Fitting a helical minibinder to PhoU

How do you cover a protein surface where oily side chains and charged ones sit side by side? Burying the oily ones is usually favorable, but shielding a charge from water carries a cost unless it finds a partner. That is the problem posed by a largely helical site on the phosphate-specific transport system accessory protein PhoU from Coriobacteriia.

The target sequence is: MQSRSKYIKQLDDLEAHVQRLGDHVVADIRAAGLALAGDEGSAEGVLQGRKAERRLQHAIESGCLDALLLQQPLVAGDLRFVSGVFRIVSDLSHIGSMTRDIAFLSQSVPGEIVARVGENLAASCEKTADMVALAVGAFKDADEEAARRVFALDNEVDELYKRSQDVIVEMIRTTTSDPEHLPELLMVAKYFERIGDDAQRIAGWALFRVTGHHEVYYKAHDGEGANEAFPS

The starting design, an 88-residue minibinder, is: MSEEKKERKKKFRKEIRKELYEKLGEYLEKIKKKGGKRLEKIFKEVIDIFVDSAVFEAVDFGDPLDEVIKRKEKNLAKLFELALKRLE

The two are predicted to dock like this:
């Protein structure tokens, strides 16, 4: 039978590992941006980071299972937290995978071709890195305002993707002397848009976590707050 | 939220819950066999948490219902498989 202090430590360790995985993925997104700007060392760093990322992922999954399989009861809020962590680690792993794909593509697309959309791609990279960091923090802190800001930021990522797409499609249409890498560049732009989508899903878990807390809280105190707990 | 949105969430919740329990039923039976009724109850609560998350994604994000269900099933199946391996 696990003691109460051991149980609390396990949840704290789980939260710390989630934060570390989030920080790792955010750092890799920013490094992928540097790789697109021509920093080959950053590309290699992102690709070499897969092992460390997987180690964090497995530690988190193991910690989730430890919490779920214990003989002692989980408080309702802790069960929601552990379930959310297991889901979010899957989203972060997917983001990491797409980030490595960006880094890999940065090694094959000539820098002069990347530069044609470089300002838009750099903005997409920084915005999506910010979104992931904000989404993980929103989940960790149960921060509804932060979660809603992630949704608002996705509009900017979608617009950046549209601009990049328009430029790259026009480059393809003009049949320039080097059209070979334009589909790869479009893939890079699309990967940033997909990273934004995953950050939104992480923020959705943060909002769901908060909304469930607000609903339970308002039902325990009065029904007026329940209506405010479901804005949209 | 509007009364219409609340009614749509209730309808989707019933459908999503039915689909996920149907798809994960064998996993729940294995968990009950290896870990007893207490563990089965915990994993039912986990499924229901994922159901509520799926309702949120389908209604508030407008994601296609079949895609939301597929994603939740995939994630939950992984959780069950890892849990069953741990209980061996």
């Amino acid at each position: 039978m696990q003691s109460r202090s051991k149980y609390i430590k396990q949840l704290d360790d789980l939260e710390a590992h989630v934060q570390r995985l989030g920080d790792h993925v955010v750092a890799d997104i920013r490094a992928a941006g540097l790789a697109l700007a021509g920093d080959e060392g950053s590309a290699e760093g992102v690709l070499q980071g897969r092992k460390a990322e997987r180690r964090l992922q497995h530690a988190i999954e193991s910690g989730c299972l430890d919490a779920l399989l214990l003989q002692q009861p989980l408080v309702a809020g802790d069960l929601r937290f552990v379930s959310g962590v297991f889901r979010i680690v899957s989203d972060l792993s997917h983001i990491g995978s797409m980030t490595r794909d960006i880094a890999f593509l940065s090694q094959s697309v000539p820098g002069e071709i990347v530069a044609r959309v470089g300002e838009n791609l750099a903005a997409s990279c920084e915005k999506t890195a910010d979104m992931v960091a904000l989404a993980v923090g929103a989940f960790k802190d149960a921060d509804e305002e932060a979660a809603r800001r992630v949704f608002a930021l996705d509009n900017e990522v979608d617009e950046l993707y549209k601009r990049s797409q328009d430029v790259i499609v026009e480059m393809i249409r003009t049949t320039t002397s080097d059209p070979e890498h334009l589909p790869e560049l479009l893939m890079v732009a699309k990967y940033f848009e997909r990273i934004g989508d995953d950050a939104q899903r992480i923020a959705g878990w943060a909002l769901f976590r908060v909304t469930g807390h607000h609903e339970v809280y308002y039902k325990a105190h009065d029904g007026e707050g329940a209506n405010e707990a479901f804005p949209s | 939220m509007s009364e219409e949105k609340k009614e749509r969430k209730k309808k989707f919740r019933k459908e999503i819950r039915k689909e996920l329990y149907e798809k994960l039923g064998e996993y729940l039976e294995k968990i009950k066999k290896k870990g007893g009724k207490r563990l089965e109850k915990i994993f039912k609560e986990v499924i229901d948490i994922f159901v509520d998350s799926a309702v949120f994604e389908a209604v508030d994000f407008g994601d296609p219902l079949d895609e939301v269900i597929k994603r939740k099933e995939k994630n939950l199946a992984k959780l069950f498989e890892l849990a069953l391996k741990r209980l061996e």

All structures and mutation effects here come from computation, not from experiment. Each mutant is made from the best design so far, called the parent, and compared with it. At the start, the binder meets PhoU mainly through its second and third helices.

What happens with L79->Y, in the binder's third helix? The modelled interface deteriorates sharply. Leucine rests against target L68 and F86, whereas tyrosine keeps only F86. The binder also shifts, costing its N75 and K78 their contacts with target F86, and its D63 a salt bridge to target R201. The larger ring probably fits poorly here.

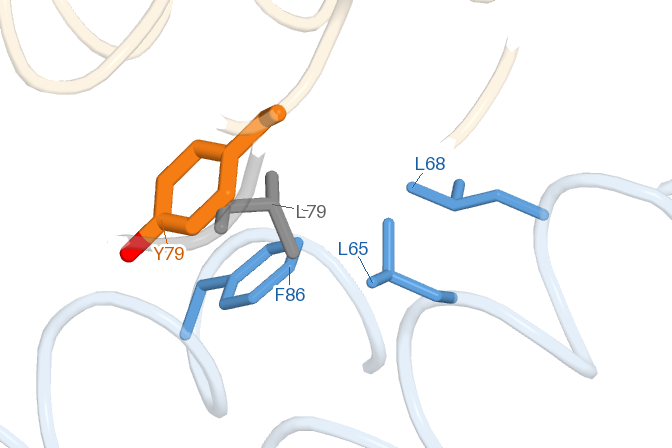
Binder L79->Y near target L65, L68 and F86, with the old side chain in gray, the new one in orange and target residues in blue. Here and below, any dashes link polar atoms that lie close in one sampled model; a bond that most other predictions lack is treated as absent in the text.

How does I49->W fare in the second helix? It is predicted to be severely damaging. The binder's isoleucine nestles among target L79, R80, S83, W205 and F208. With tryptophan, the binder cannot be placed reliably at all, which suggests that this enclosed spot has no room for a double ring.

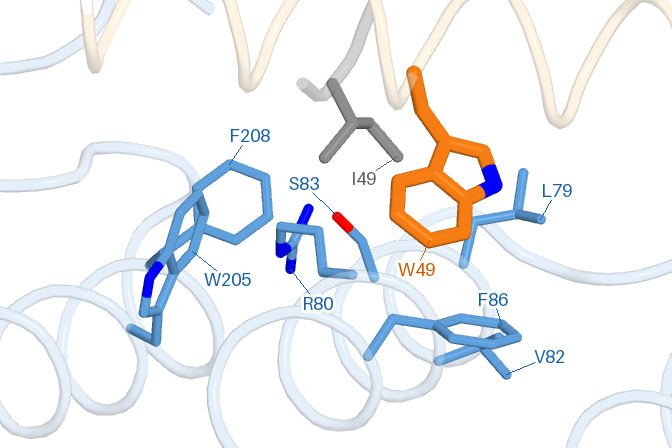
Binder I49->W among target L79, R80, S83, W205 and F208.

What about V46->K, one turn earlier? This is predicted to impair binding greatly. The binder's valine makes a hydrophobic contact with target L79, and the mutant has no dependable docking position. A likely reason is the cost of burying lysine's charge against a nonpolar surface.

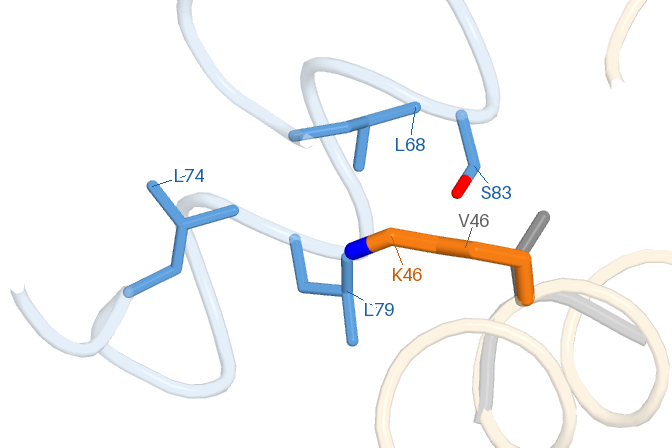
Binder V46->K, laid onto the parent's pose, near target L68, L74, L79 and S83.

What does K78->F do in the third helix? The modelled interface deteriorates. The binder's lysine forms a salt bridge with target E61 and lies against target F86. Phenylalanine instead meets target M187 and K190, with the binder docked differently. The charge pair may help hold the original arrangement.

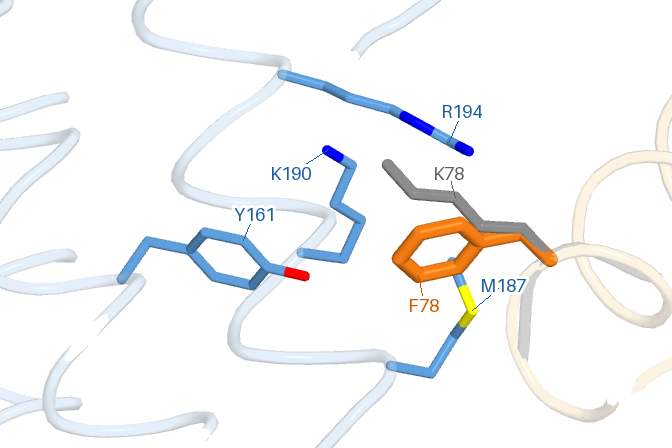
Binder K78->F near target M187 and K190, with the parent laid onto the new pose.

How does the second helix respond to S53->F? The mutation is predicted to improve binding. The binder's serine contacts only target W205, while phenylalanine reaches G204 and F208 as well. Glycine has no side chain, so it plausibly leaves space beside those aromatic residues for a ring to fill. This mutant becomes the parent.

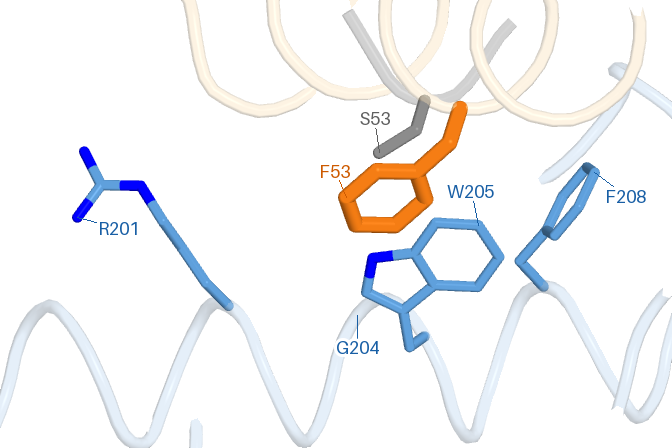
Binder S53->F beside target G204, W205 and F208.

What if the same position changes again, with F53->M? This is predicted to be tolerated, with no clear gain. Methionine covers the same target residues, G204, W205 and F208, so hydrophobic bulk seems to matter more than aromaticity. The parent keeps F53.

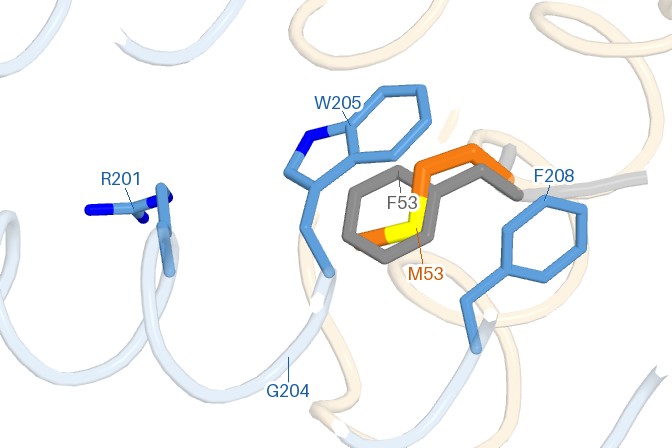
Binder F53->M beside target G204, W205 and F208.

Back in the third helix, what comes of L79->W? It is predicted to be highly damaging. Tryptophan keeps leucine's contacts with target L68 and F86 and adds L65. Elsewhere, however, binder F50, F56 and K78 lose touch with target S83, G204 and F86, respectively. Like tyrosine, it appears too bulky to fit without disturbing other contacts.

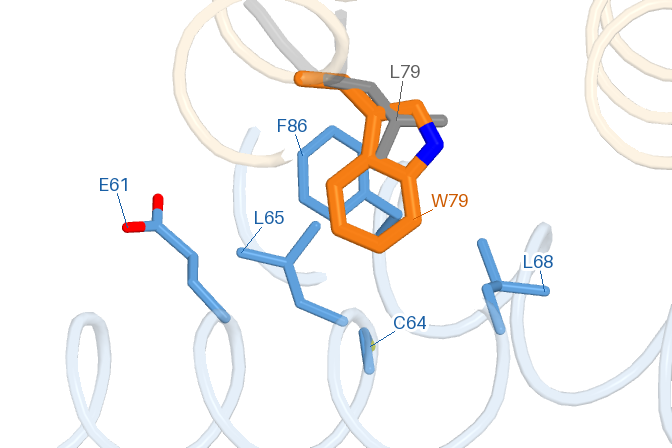
Binder L79->W near target L65, L68 and F86.

Does E45->M, in the second helix, make a difference? The modelled interface holds steady. Glutamate and methionine both lean on target L79, so the carbon portion of glutamate may already supply what this contact needs. The parent retains E45.

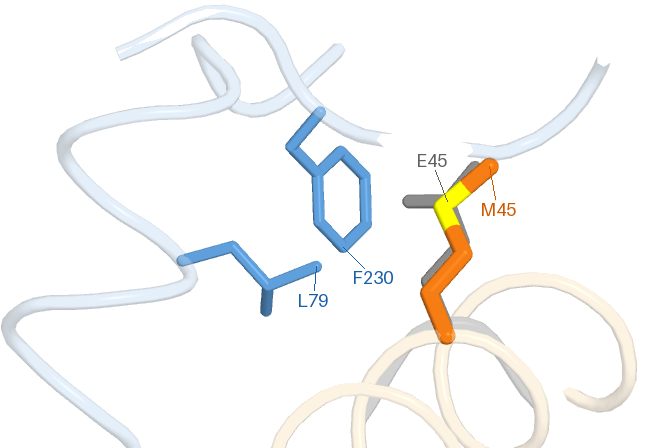
Binder E45->M near target L79 and F230.

What follows from reversing a third-helix charge with R71->D? The change is predicted to be advantageous. The binder's arginine sits close to target R87 and R201, which are also positive. Aspartate instead forms a salt bridge with target R87, and exchanging repulsion for attraction probably explains the gain. The new parent carries both F53 and D71.

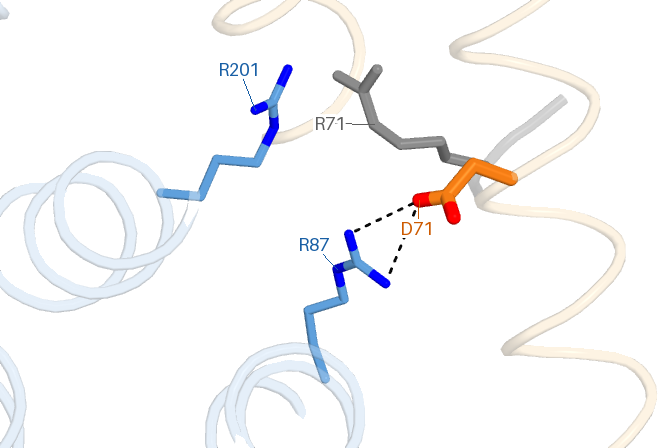
Binder R71->D with target R87 and R201.

How about D63->F, in the loop between the second and third helices? It is predicted to be tolerated, but is not adopted. A salt bridge to target R201 gives way to packing against that same arginine, and binder R86 loses contact with target L65. The new packing may roughly offset the losses.

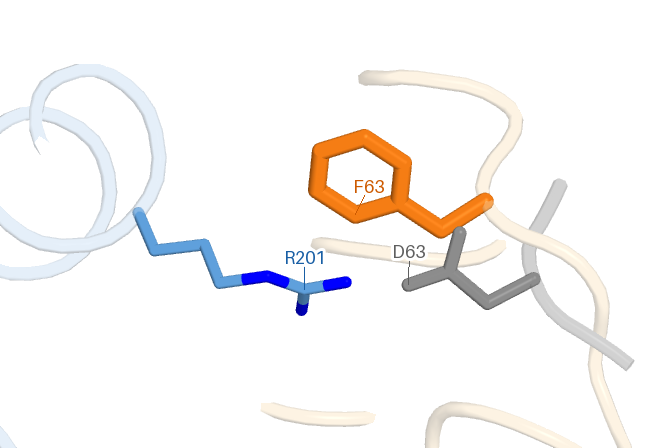
Binder D63->F beside target R201.

And G62->V, next door in the loop? The modelled interface neither improves nor deteriorates. Glycine has no persistent contact with PhoU, and neither does valine, which may explain the indifference. The parent stays as it is.

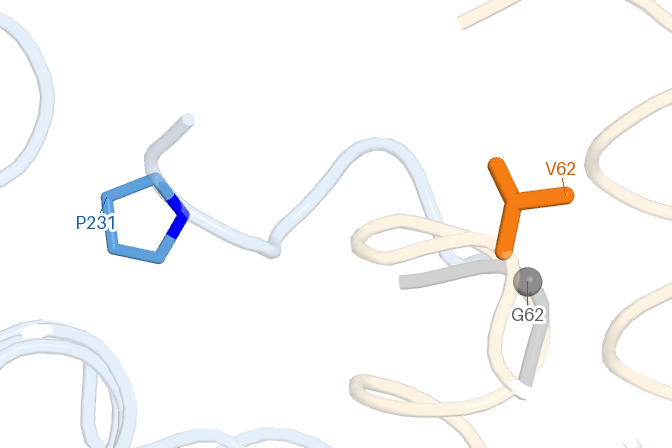
Binder G62->V with target P231.

What does K5->R do in the first helix? It is predicted to leave binding much the same. Lysine has no regular partner on the target, while arginine makes a salt bridge to target D222. Meanwhile, binder N75 loses its contact with target R87 and its hydrogen bond to target S90, and binder R86 parts from target L65. These changes may cancel out, and the parent keeps K5.

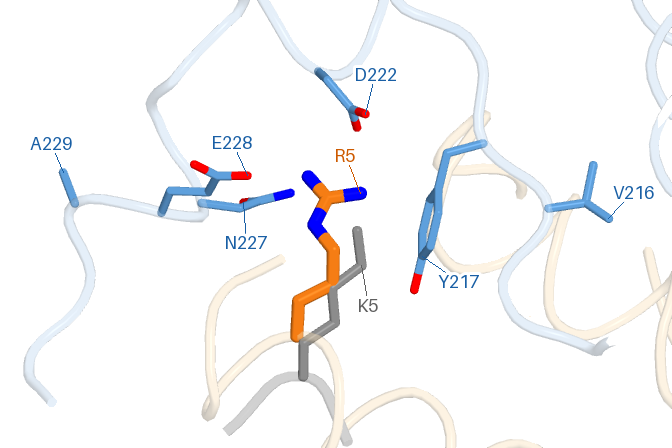
Binder K5->R near target Y217, D222 and E228.

How does F56->L play out in the second helix? The smaller side chain is predicted to be tolerated. Phenylalanine lies over target G204, whereas leucine only grazes target F208 and H214, and binder R86 again loses target L65. The contacts do not explain why this costs so little. F56 remains in the parent.

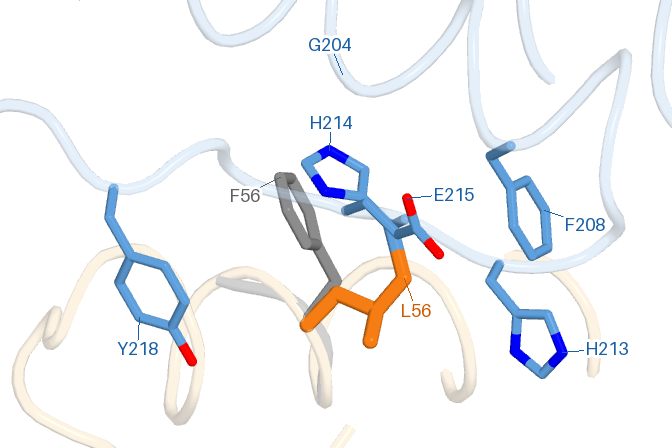
Binder F56->L near target G204, F208 and H214.

What is the effect of N75->V in the third helix? The modelled interface is about as good as before, and the parent stands. Valine preserves asparagine's packing against target F86 and R87 but cannot make its hydrogen bond to target S90. That bond therefore seems dispensable, or is offset by burying a less polar side chain.

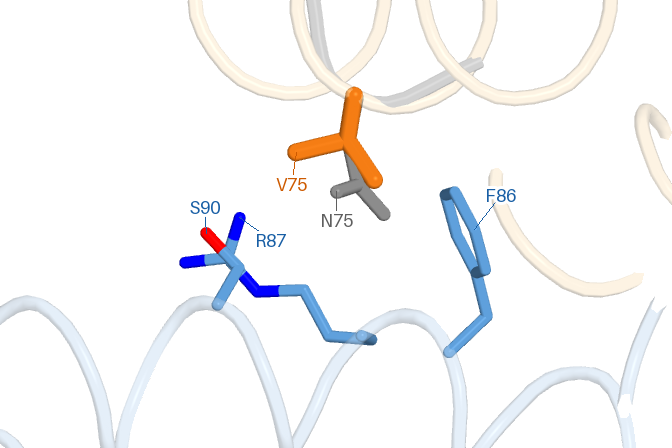
Binder N75->V beside target F86, R87 and S90.

What about the first-helix charge reversal K9->E? Predicted binding hardly changes, so the mutation is not kept. Lysine makes no lasting contact with PhoU, and glutamate merely brushes target H214, while binder R86 slips away from target L65. The position is probably too peripheral to matter much.

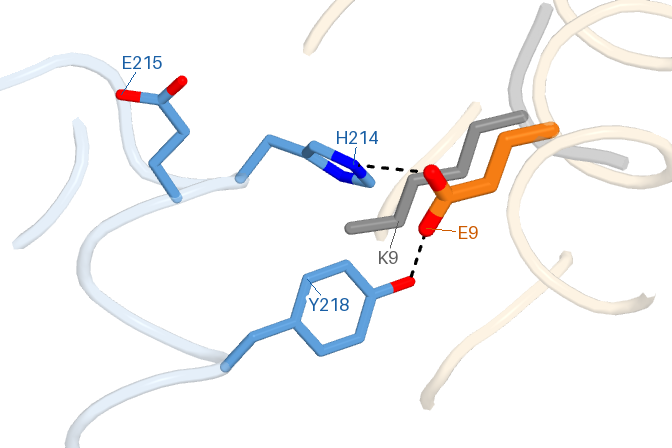
Binder K9->E near target H214, E215 and Y218.

How does R86->E fare near the end of the third helix? It is predicted to be tolerated. The parent's arginine hydrogen-bonds to target S62, touches target L65 and L69, and forms a salt bridge with target D66. Glutamate keeps only the L69 contact and puts a negative charge near D66, while binder N75 loses its hydrogen bond to target S90. These losses would suggest a penalty, so the result is unexplained. The parent retains R86.

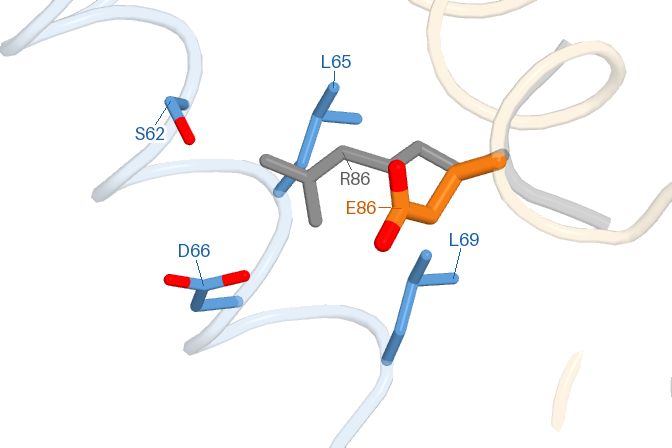
Binder R86->E beside target S62, L65, D66 and L69.

What happens with F50->T in the second helix? This mutation is predicted to impair binding. Phenylalanine presses against target S83 and R87, whereas threonine maintains no contact with PhoU, presumably because it is too short. The parent keeps F50.

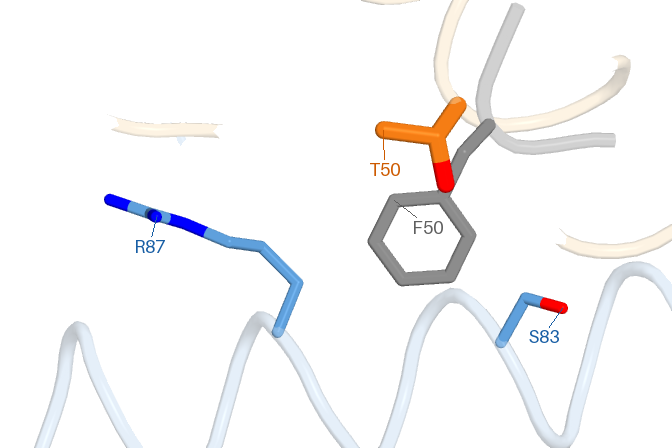
Binder F50->T near target S83 and R87.

The best design overall carries S53->F and R71->D. Its interface is modelled with confidence, and it is predicted to bind better than the starting design.

Its sequence is: MSEEKKERKKKFRKEIRKELYEKLGEYLEKIKKKGGKRLEKIFKEVIDIFVDFAVFEAVDFGDPLDEVIKDKEKNLAKLFELALKRLE

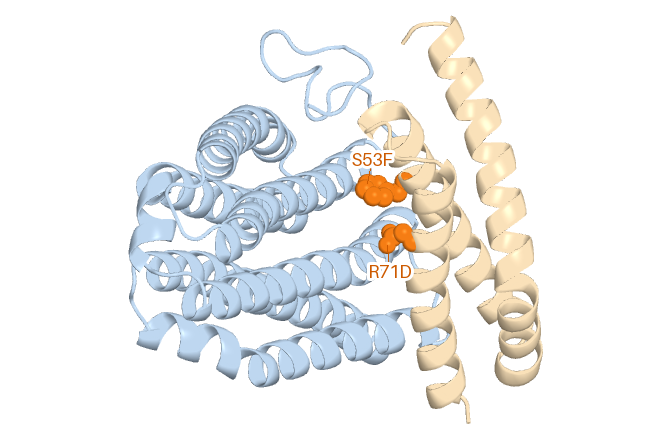
The final complex, with PhoU in pale blue, the binder in pale orange and the side chains from S53->F and R71->D as orange spheres.

So what does PhoU want from a binder? The predictions favor a closely fitted hydrophobic center. On the binder's second helix, that means a small nonpolar V46, a branched I49, a large side chain such as F50, and phenylalanine or methionine at position 53 to cover target G204, W205 and F208. On the third helix, it means leucine at position 79, against target L68 and F86.

Around that center, the predictions favor a negative charge at binder position 71, facing target R87, and lysine at binder position 78, facing target E61. Not every salt bridge matters equally, since binder positions 63 and 86 can give theirs up with little predicted change. Binder positions 5, 9, 45, 56, 62 and 75 also accept the substitutions tried. The things to avoid in the binder are bulky rings at 49 or 79, a buried charge at 46, a short side chain at 50, a positive charge at 71, and trading the lysine at 78 for a hydrophobic ring.